The surface covered by this antibody Fv consisted mostly of loops, rich in aromatic and basic side chains, with a helical patch alongside. It belonged to the uncharacterized 12.4 kDa protein from the nrdA-td intergenic region of Enterobacteria phage T4. All structures and binding effects here were computed, not measured, and may be mistaken.

Target sequence: MTNYSSVGRLCRVVNKYKSDFDVNIHRGTFWGNYVGKDAGSREAAIELFKKDFIRRIKSGEITKAHLEPLRGMRLGCTCKPKPCHGDIIAHIVNRLFKDDFQVEDLCN

Starting antibody: VH: QVQLQQSGPRLVRPSQTLSLTCAISGDSITNRNYSWSWIRQSPSRGLEWLGRTQYYAEFKNDYAVSVKSRITVNPDTSRNQFTLQLNSVTPEDTALYYCARLDEKKMAFDIWGQGTLVTVSS VL: QSALTQPASVSGSPGQSITISCTGTSSDLVDDDGLSWYQQHPDKAPKVLLYELSRRASGVSSRFSGSKSGNTASLTISGLQAEDQADYHCSSVLKDQLRVFGGGTKLTVL

Folding the sequences together gives this model.
């Protein structure tokens, strides 16, 4: 297994049935997509998740302290190679811990 | 090796508060790979999940709808333990109470306490 | 009652295969990710057998297997042995991070 250190690797999503993973993000966990459960498509579910996730970050419900442990981690889902809500989590984690990026800069 | 050791009184009178403690050894209650639950068992209802606490920067609790108005789960990082408080008990709360660790990667209860039989009666 | 329904009892003879069912009120409850099975001998705490529907916990015999069809998950025990006599419980994610157990099944080995 390749060691993905926080220095050299980005947070990313893997299929947990096809790869080792670090953090489970599926329904039932802290990182599950609960707002998107009744959306009419995968894309709609991901969009609902993104809006809610950004809202929770901006309001302080989810803080940098919640997100920092995900740096460099493999987020396990069952949907890859298809898009999933984990892509939103990984994208925000990878952006949020750069020097010039602030929570207030989150868009979409 | 991780172990869960339960303690607390075995007899509680109706209308009082049931209070149990689960002490964790071999791991930290703040290990975010795990969450910590109370589960009870009775002949009439089988295993019944009551509630949990989980650490992600801070503790977050979730409770079963059936007991949400009466239950509190209190984590204690200094003693590495968590407690169950169930208020206003009735004889229907008589059960064998377990604490259990949920492995958040596997979403399964992989470690259980020894169980405490609590009787609620006058 | 519970969102997961199990038969109250099942019996079998040594060497047979038996199946214990766990039926959810919806297919979400028997999803591959959240469904787990526990064995409980008399006067003992439950012990995890399977997680993620069909994955065996460490040290669990390959005689134990899991599957699903529709809203029903199944635990199959092949080559039934006397020590398999126990209660068996299924569990799943009910809503968000809430958990639920089935009513339990007593397996008798005759």
């Amino acid at each position: 297994m390749t060691n993905y250190s926080s220095v050299g690797r980005l947070c990313r999503v893997v299929n947990k049935y096809k790869s080792d993973f670090d953090v489970n993000i599926h329904r039932g966990t802290f990182w599950g997509n609960y707002v998107g459960k009744d959306a009419g498509s995968r894309e709609a579910a991901i969009e609902l998740f993104k809006k809610d996730f950004i809202r929770r970050i901006k309001s302080g419900e989810i803080t940098k302290a919640h997100l920092e442990p995900l740096r460099g981690m493999r987020l396990g889902c069952t949907c890859k190679p298809k898009p999933c809500h984990g892509d939103i989590i990984a994208h925000i984690v990878n952006r949020l811990f750069k020097d010039d990026f602030q929570v207030e800069d989150l868009c979409n | 090796q991780v172990q869960l050791q339960q303690s607390g009184p075995r007899l509680v009178r109706p209308s009082q508060t049931l209070s149990l403690t689960c002490a964790i050894s071999g791991d930290s209650i703040t290990n975010r790979n795990y969450s910590w639950s109370w589960i009870r068992q009775s002949p009439s209802r089988g295993l019944e999940w009551l509630g949990r606490t989980q650490y992600y920067a801070e503790f977050k609790n979730d409770y079963a709808v059936s007991v949400k108005s009466r239950i509190t789960v209190n984590p204690d990082t200094s003693r590495n333990q968590f407690t169950l408080q169930l208020n206003s008990v009735t004889p229907e709360d008589t059960a064998l109470y377990y604490c259990a660790r949920l492995d958040e990667k596997k979403m399964a209860f992989d470690i259980w306490g020894q169980g405490t039989l609590v009787t609620v009666s006058s | 009652q519970s969102a997961l329904t199990q038969p109250a009892s099942v019996s079998g003879s040594p060497g047979q295969s038996i199946t214990i069912s766990c039926t959810g009120t919806s297919s979400d409850l028997v999803d591959d990710d959240g469904l787990s099975w526990y064995q409980q001998h008399p006067d003992k705490a439950p012990k995890v057998l399977l997680y993620e529907l069909s994955r065996r916990a460490s040290g669990v015999s390959s005689r134990f297997s899991g599957s699903k069809s529709g809203n029903t998950a199944s635990l199959t025990i092949s080559g039934l042995q006397a020590e398999d006599q126990a209660d068996y419980h299924c569990s799943s994610v009910l809503k968000d991070q809430l958990r639920v157990f089935g009513g339990g099944t007593k397996l008798t080995v005759l």

Antibody residues carry H: or L: for the heavy or light chain, target residues have no prefix, and numbering is sequential along each chain. Initially, CDR-H1 and CDR-H2 met the helical patch and F30 and W31, while CDR-H3 reached F21 to T29. CDR-L1 and CDR-L2 paired acidic groups with K16, and CDR-L3 lay against R27 to T29 and Y34. Each candidate was compared with the parent sequence, the best design up to that point.

The first candidate combined L:R55I with L:D96Y and was predicted to be neutral. L:R55 had only grazed K16 and Y17, so isoleucine gave up little. L:Y96 kept the aspartate's packing against Y34 and its backbone hydrogen bonds with G28 and Y34, which may explain why such a different side chain was tolerated.

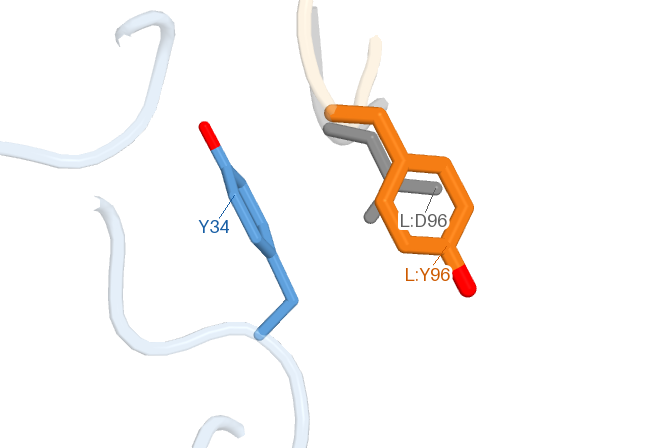
L:D96Y beside Y34, with the old side chain in gray, the new one in orange and the target in blue. Dashes in these pictures mark polar contacts in a single prediction; a bond that most other predictions lack is treated as absent in the text.

Together, H:Y56T, L:D96L and L:Q97W scored below the parent sequence. In CDR-H2, threonine still reached F30 and H66 but lost the tyrosine's packing and hydrogen bond with W31. L:L96 preserved the existing contacts, while L:W97 lay against G28 instead of T29. No single mutation could be blamed.

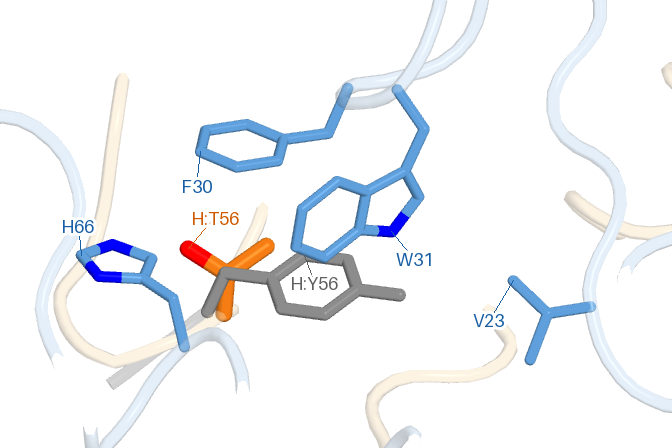
H:Y56T with V23, F30, W31 and H66.

The CDR-L2 pair L:E52F and L:R55M scored about level with the parent sequence. Phenylalanine exchanged a salt bridge to K16 for packing against K16, Y17 and F21, and methionine made no lasting contact. The aromatic packing may have offset the lost charge pair.

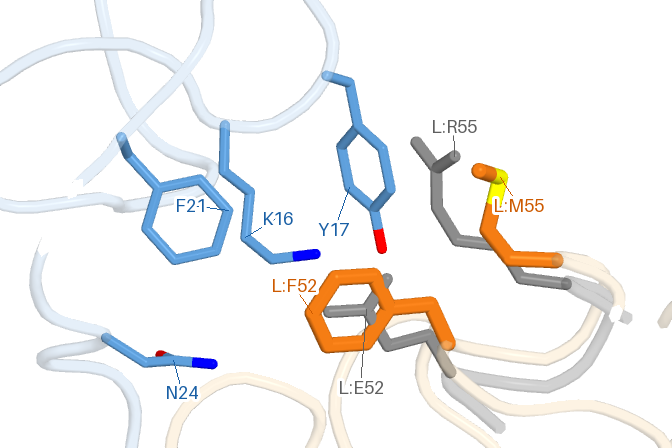
L:E52F and L:R55M with K16, Y17, F21 and N24.

On its own, L:Q97W was predicted to be deleterious. The indole left T29 for G28 and Y34, and neighbouring L:D96 lost its hold on Y34. The bulky ring seemed to compete with its own loop for that surface.

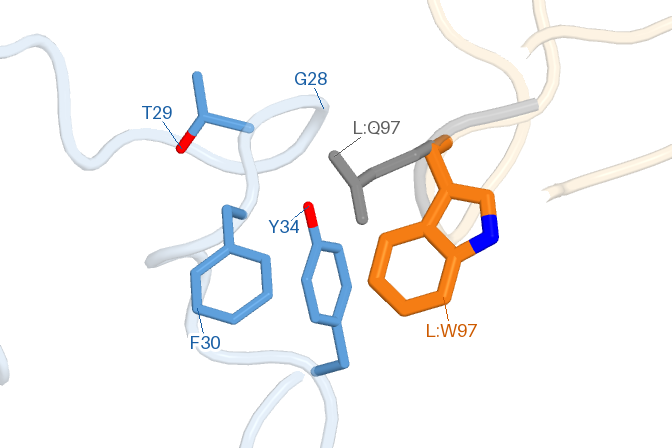
L:Q97W with G28, T29, F30 and Y34.

L:V93T, in CDR-L3, was predicted to be neutral. Threonine, similar to valine in shape but polar, stayed against G28 and gave up the packing and backbone hydrogen bond with R27. L:D28 switched from a backbone hydrogen bond to a salt bridge with R27, perhaps compensating.

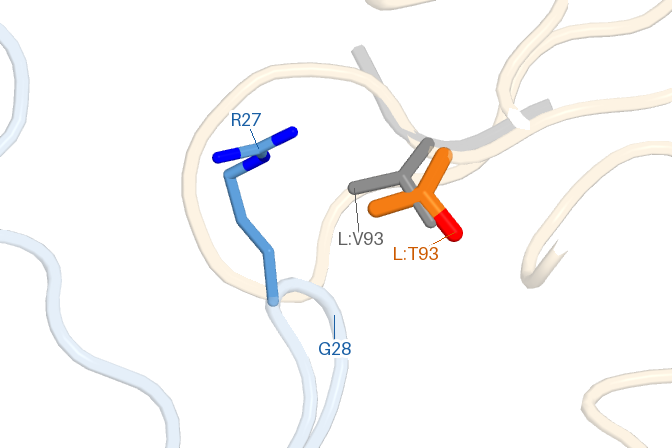
L:V93T beside R27 and G28.

A candidate carrying H:R32F and H:K60G scored below the parent sequence. In CDR-H1, phenylalanine rested on P69 as arginine had, while glycine removed a marginal contact with F30. Glycine might have loosened CDR-H2, but the contacts offered no clear explanation.

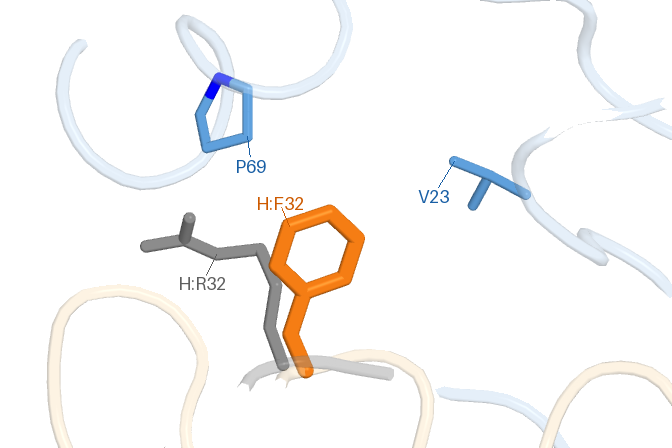
H:R32F with V23 and P69.

Pairing H:K105H with L:D96T was predicted to be deleterious. Histidine kept most of the lysine's contacts, moving a hydrogen bond from the backbone of F21 to that of D22. The light chain lost more: L:T96 disengaged from G28 and Y34, and L:D33 lost its salt bridge to K16 and hydrogen bond to H26. Either mutation could have been responsible.

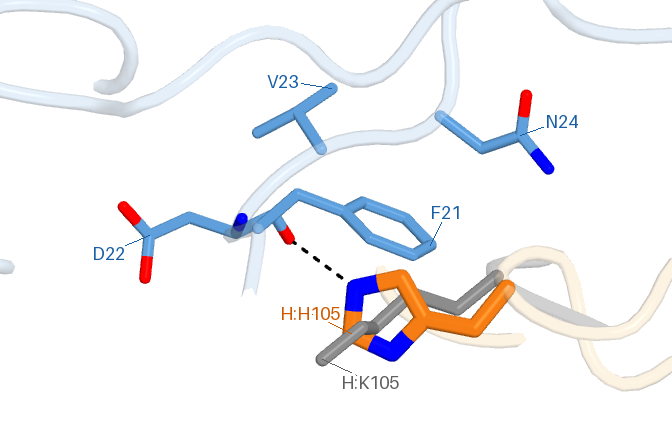
H:K105H with F21, D22, V23 and N24.

The double mutation L:D96V and L:Q97V scored below the parent sequence. Neither valine held steadily to the target, whereas the original pair had engaged G28, T29 and Y34. Adjacent short, beta-branched side chains may have suited this stretch of CDR-L3 poorly.

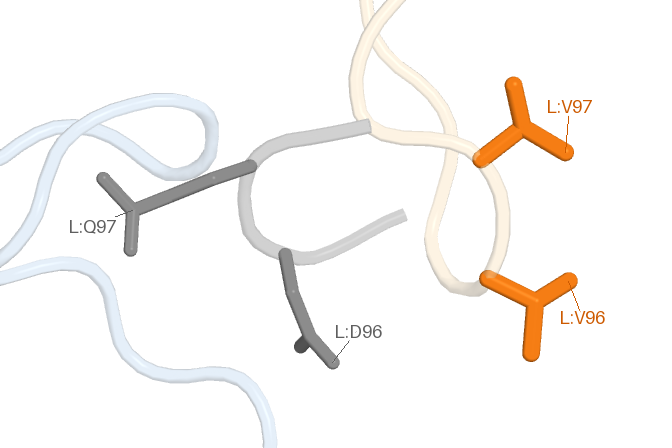
L:D96V and L:Q97V, with the old binder laid onto the new pose and no target residue near enough to draw.

H:A57H scored far below the parent sequence. Histidine touched A65 and H66 as alanine had, but adjacent H:Y56 lost its hydrogen bonds to W31 and H66. New light-chain contacts, including a salt bridge from L:K95 to D38, suggested that the larger side chain had shifted the antibody on the target.

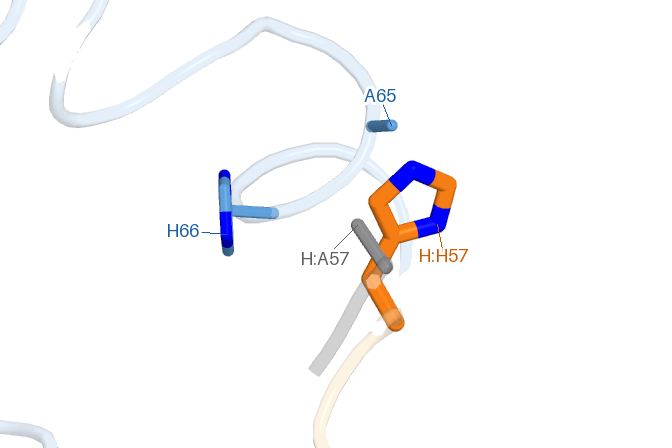
H:A57H beside A65 and H66.

L:D96K was predicted to be beneficial and entered the parent sequence. Lysine still lay against Y34, but the backbone hydrogen bonds with G28 and Y34 disappeared, so the contacts did not explain the gain. A lysine can set its long chain and positive charge favorably against an aromatic ring, though that remained conjecture here.

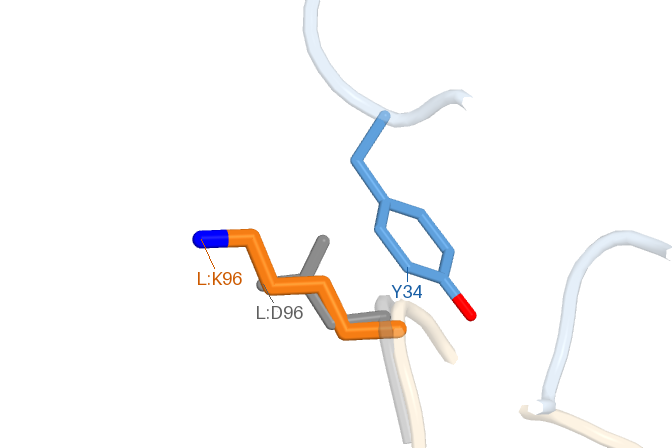
L:D96K beside Y34.

With L:G34T and L:K95E, the next candidate scored slightly above the parent sequence, and both were carried forward. In CDR-L1, threonine brushed H26 and R27, where glycine had made no stable contact. Neither residue at L:95 engaged the target. Added packing of L:D33 against Y17 and H:M107 against T29 may have helped, but the two mutations' effects could not be separated.

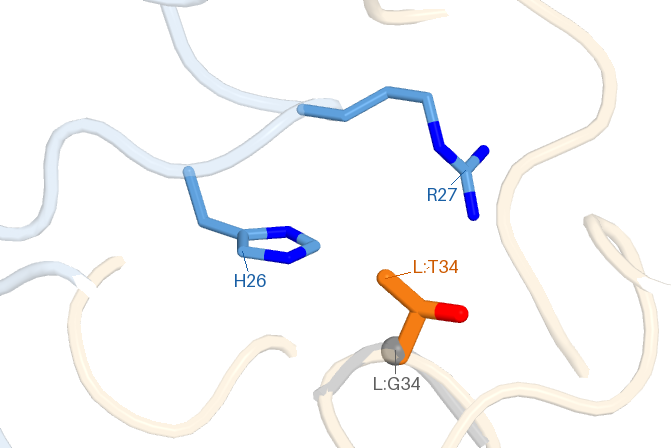
L:G34T beside H26 and R27.

H:M107H with L:Q97F was predicted to be strongly deleterious. In CDR-H3, histidine kept G28, lost T29 and hydrogen-bonded to N24, while phenylalanine spread from T29 onto G28 and F30. Meanwhile, L:D31 lost a salt bridge to R27 and L:D33 a hydrogen bond to Y17. Fitting two rings against one target loop may have disturbed these polar contacts.

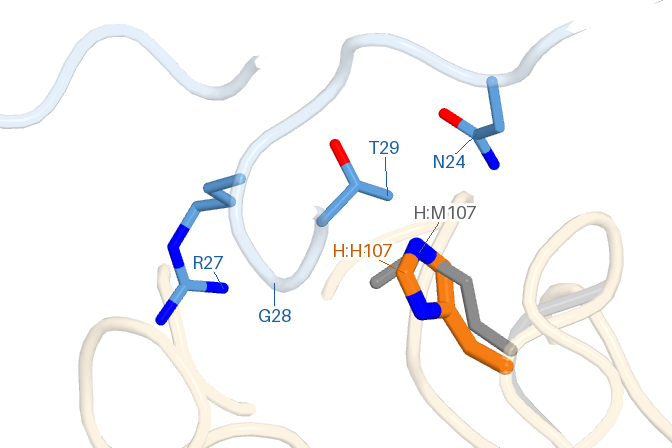
H:M107H with N24, R27, G28 and T29.

At the same positions, H:M107L and L:Q97Y scored below the parent sequence. Leucine retained T29 but not G28, and tyrosine covered T29 and F30. H:K60, which had come to rest against F30, lost that contact, so the tyrosine perhaps displaced packing as much as it added any.

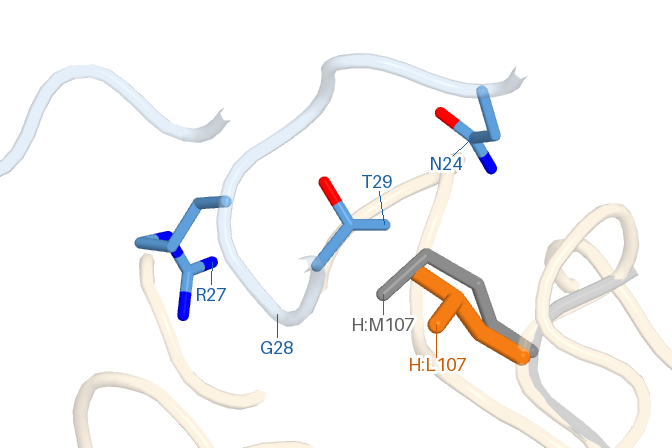
H:M107L with N24, R27, G28 and T29.

Combining H:Y56I, H:M107L and L:Q97Y gave a candidate that scored above the parent sequence and replaced it. Isoleucine packed against F30 and H66, giving up W31 and the old hydrogen bonds. H:L107 only skimmed the target, while L:Y97 reached T29, F30 and Y34. Since only H:Y56I distinguished this candidate from the preceding one, it accounted for the reversal in this background. The smaller hydrophobic side chain may have let both chains settle around F30.

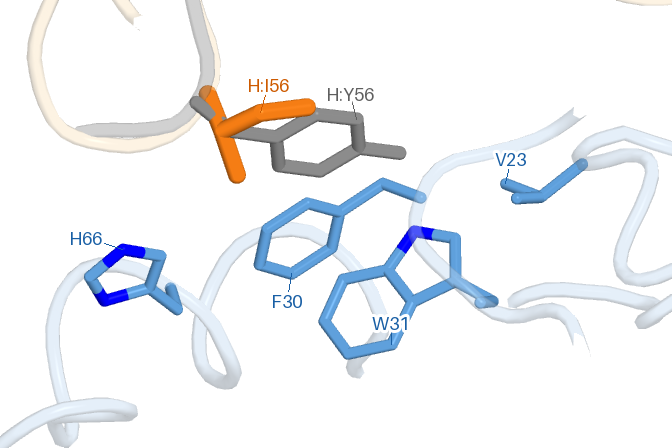
H:Y56I with V23, F30, W31 and H66.

H:K60I was predicted to be neutral and was not kept. Isoleucine lay against F30 just as lysine had, suggesting that either hydrocarbon surface served. L:D28 lost a salt bridge to K37 and L:Y97 its contact with Y34, without an evident net cost.

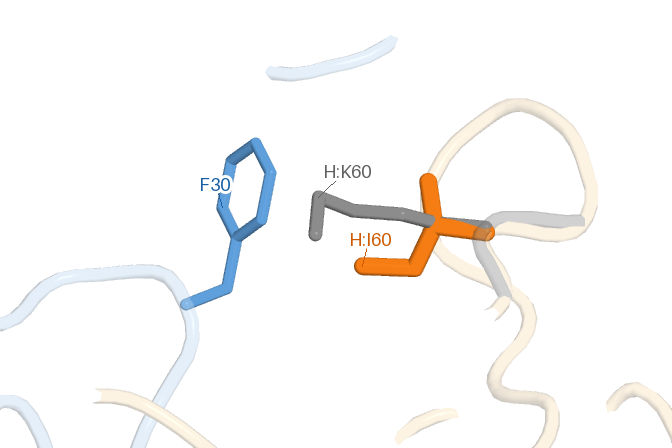
H:K60I beside F30.

The best design overall carried H:Y56I, H:M107L, L:G34T, L:K95E, L:D96K and L:Q97Y. It scored far above the starting antibody, and its interface was predicted with confidence.

Final antibody: VH: QVQLQQSGPRLVRPSQTLSLTCAISGDSITNRNYSWSWIRQSPSRGLEWLGRTQYIAEFKNDYAVSVKSRITVNPDTSRNQFTLQLNSVTPEDTALYYCARLDEKKLAFDIWGQGTLVTVSS VL: QSALTQPASVSGSPGQSITISCTGTSSDLVDDDTLSWYQQHPDKAPKVLLYELSRRASGVSSRFSGSKSGNTASLTISGLQAEDQADYHCSSVLEKYLRVFGGGTKLTVL

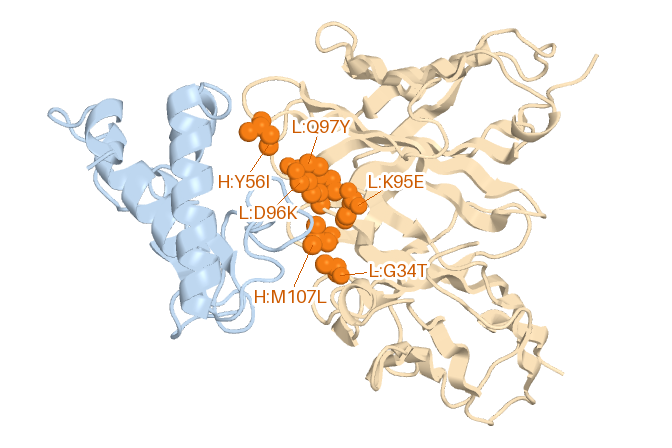
The final complex, with the target in pale blue, the antibody in pale orange and side chains differing from the start as orange spheres.

The predictions favored a binder that packed around T29, F30 and Y34 using both chains. Lysine at L:96 was the clearest single gain. Tyrosine at L:97 and leucine at H:107 were favored only alongside the compact, hydrophobic H:I56, and small H:A57 suited the helix at A65 and H66. Around this centre, acidic L:D28, L:D31, L:D33 and L:E52 met the target's K37, R27 and K16, although aromatic packing appeared able to substitute at L:52. H:K105 held the stretch from F21 to N24, and H:R32 covered P69.

The changes to avoid, by these predictions, were histidine at H:57, tryptophan at L:97, paired valines at L:96 and L:97, and histidine at H:107 with phenylalanine at L:97. Larger side chains often cost neighbouring residues their contacts, so positions sharing a target loop were best judged together.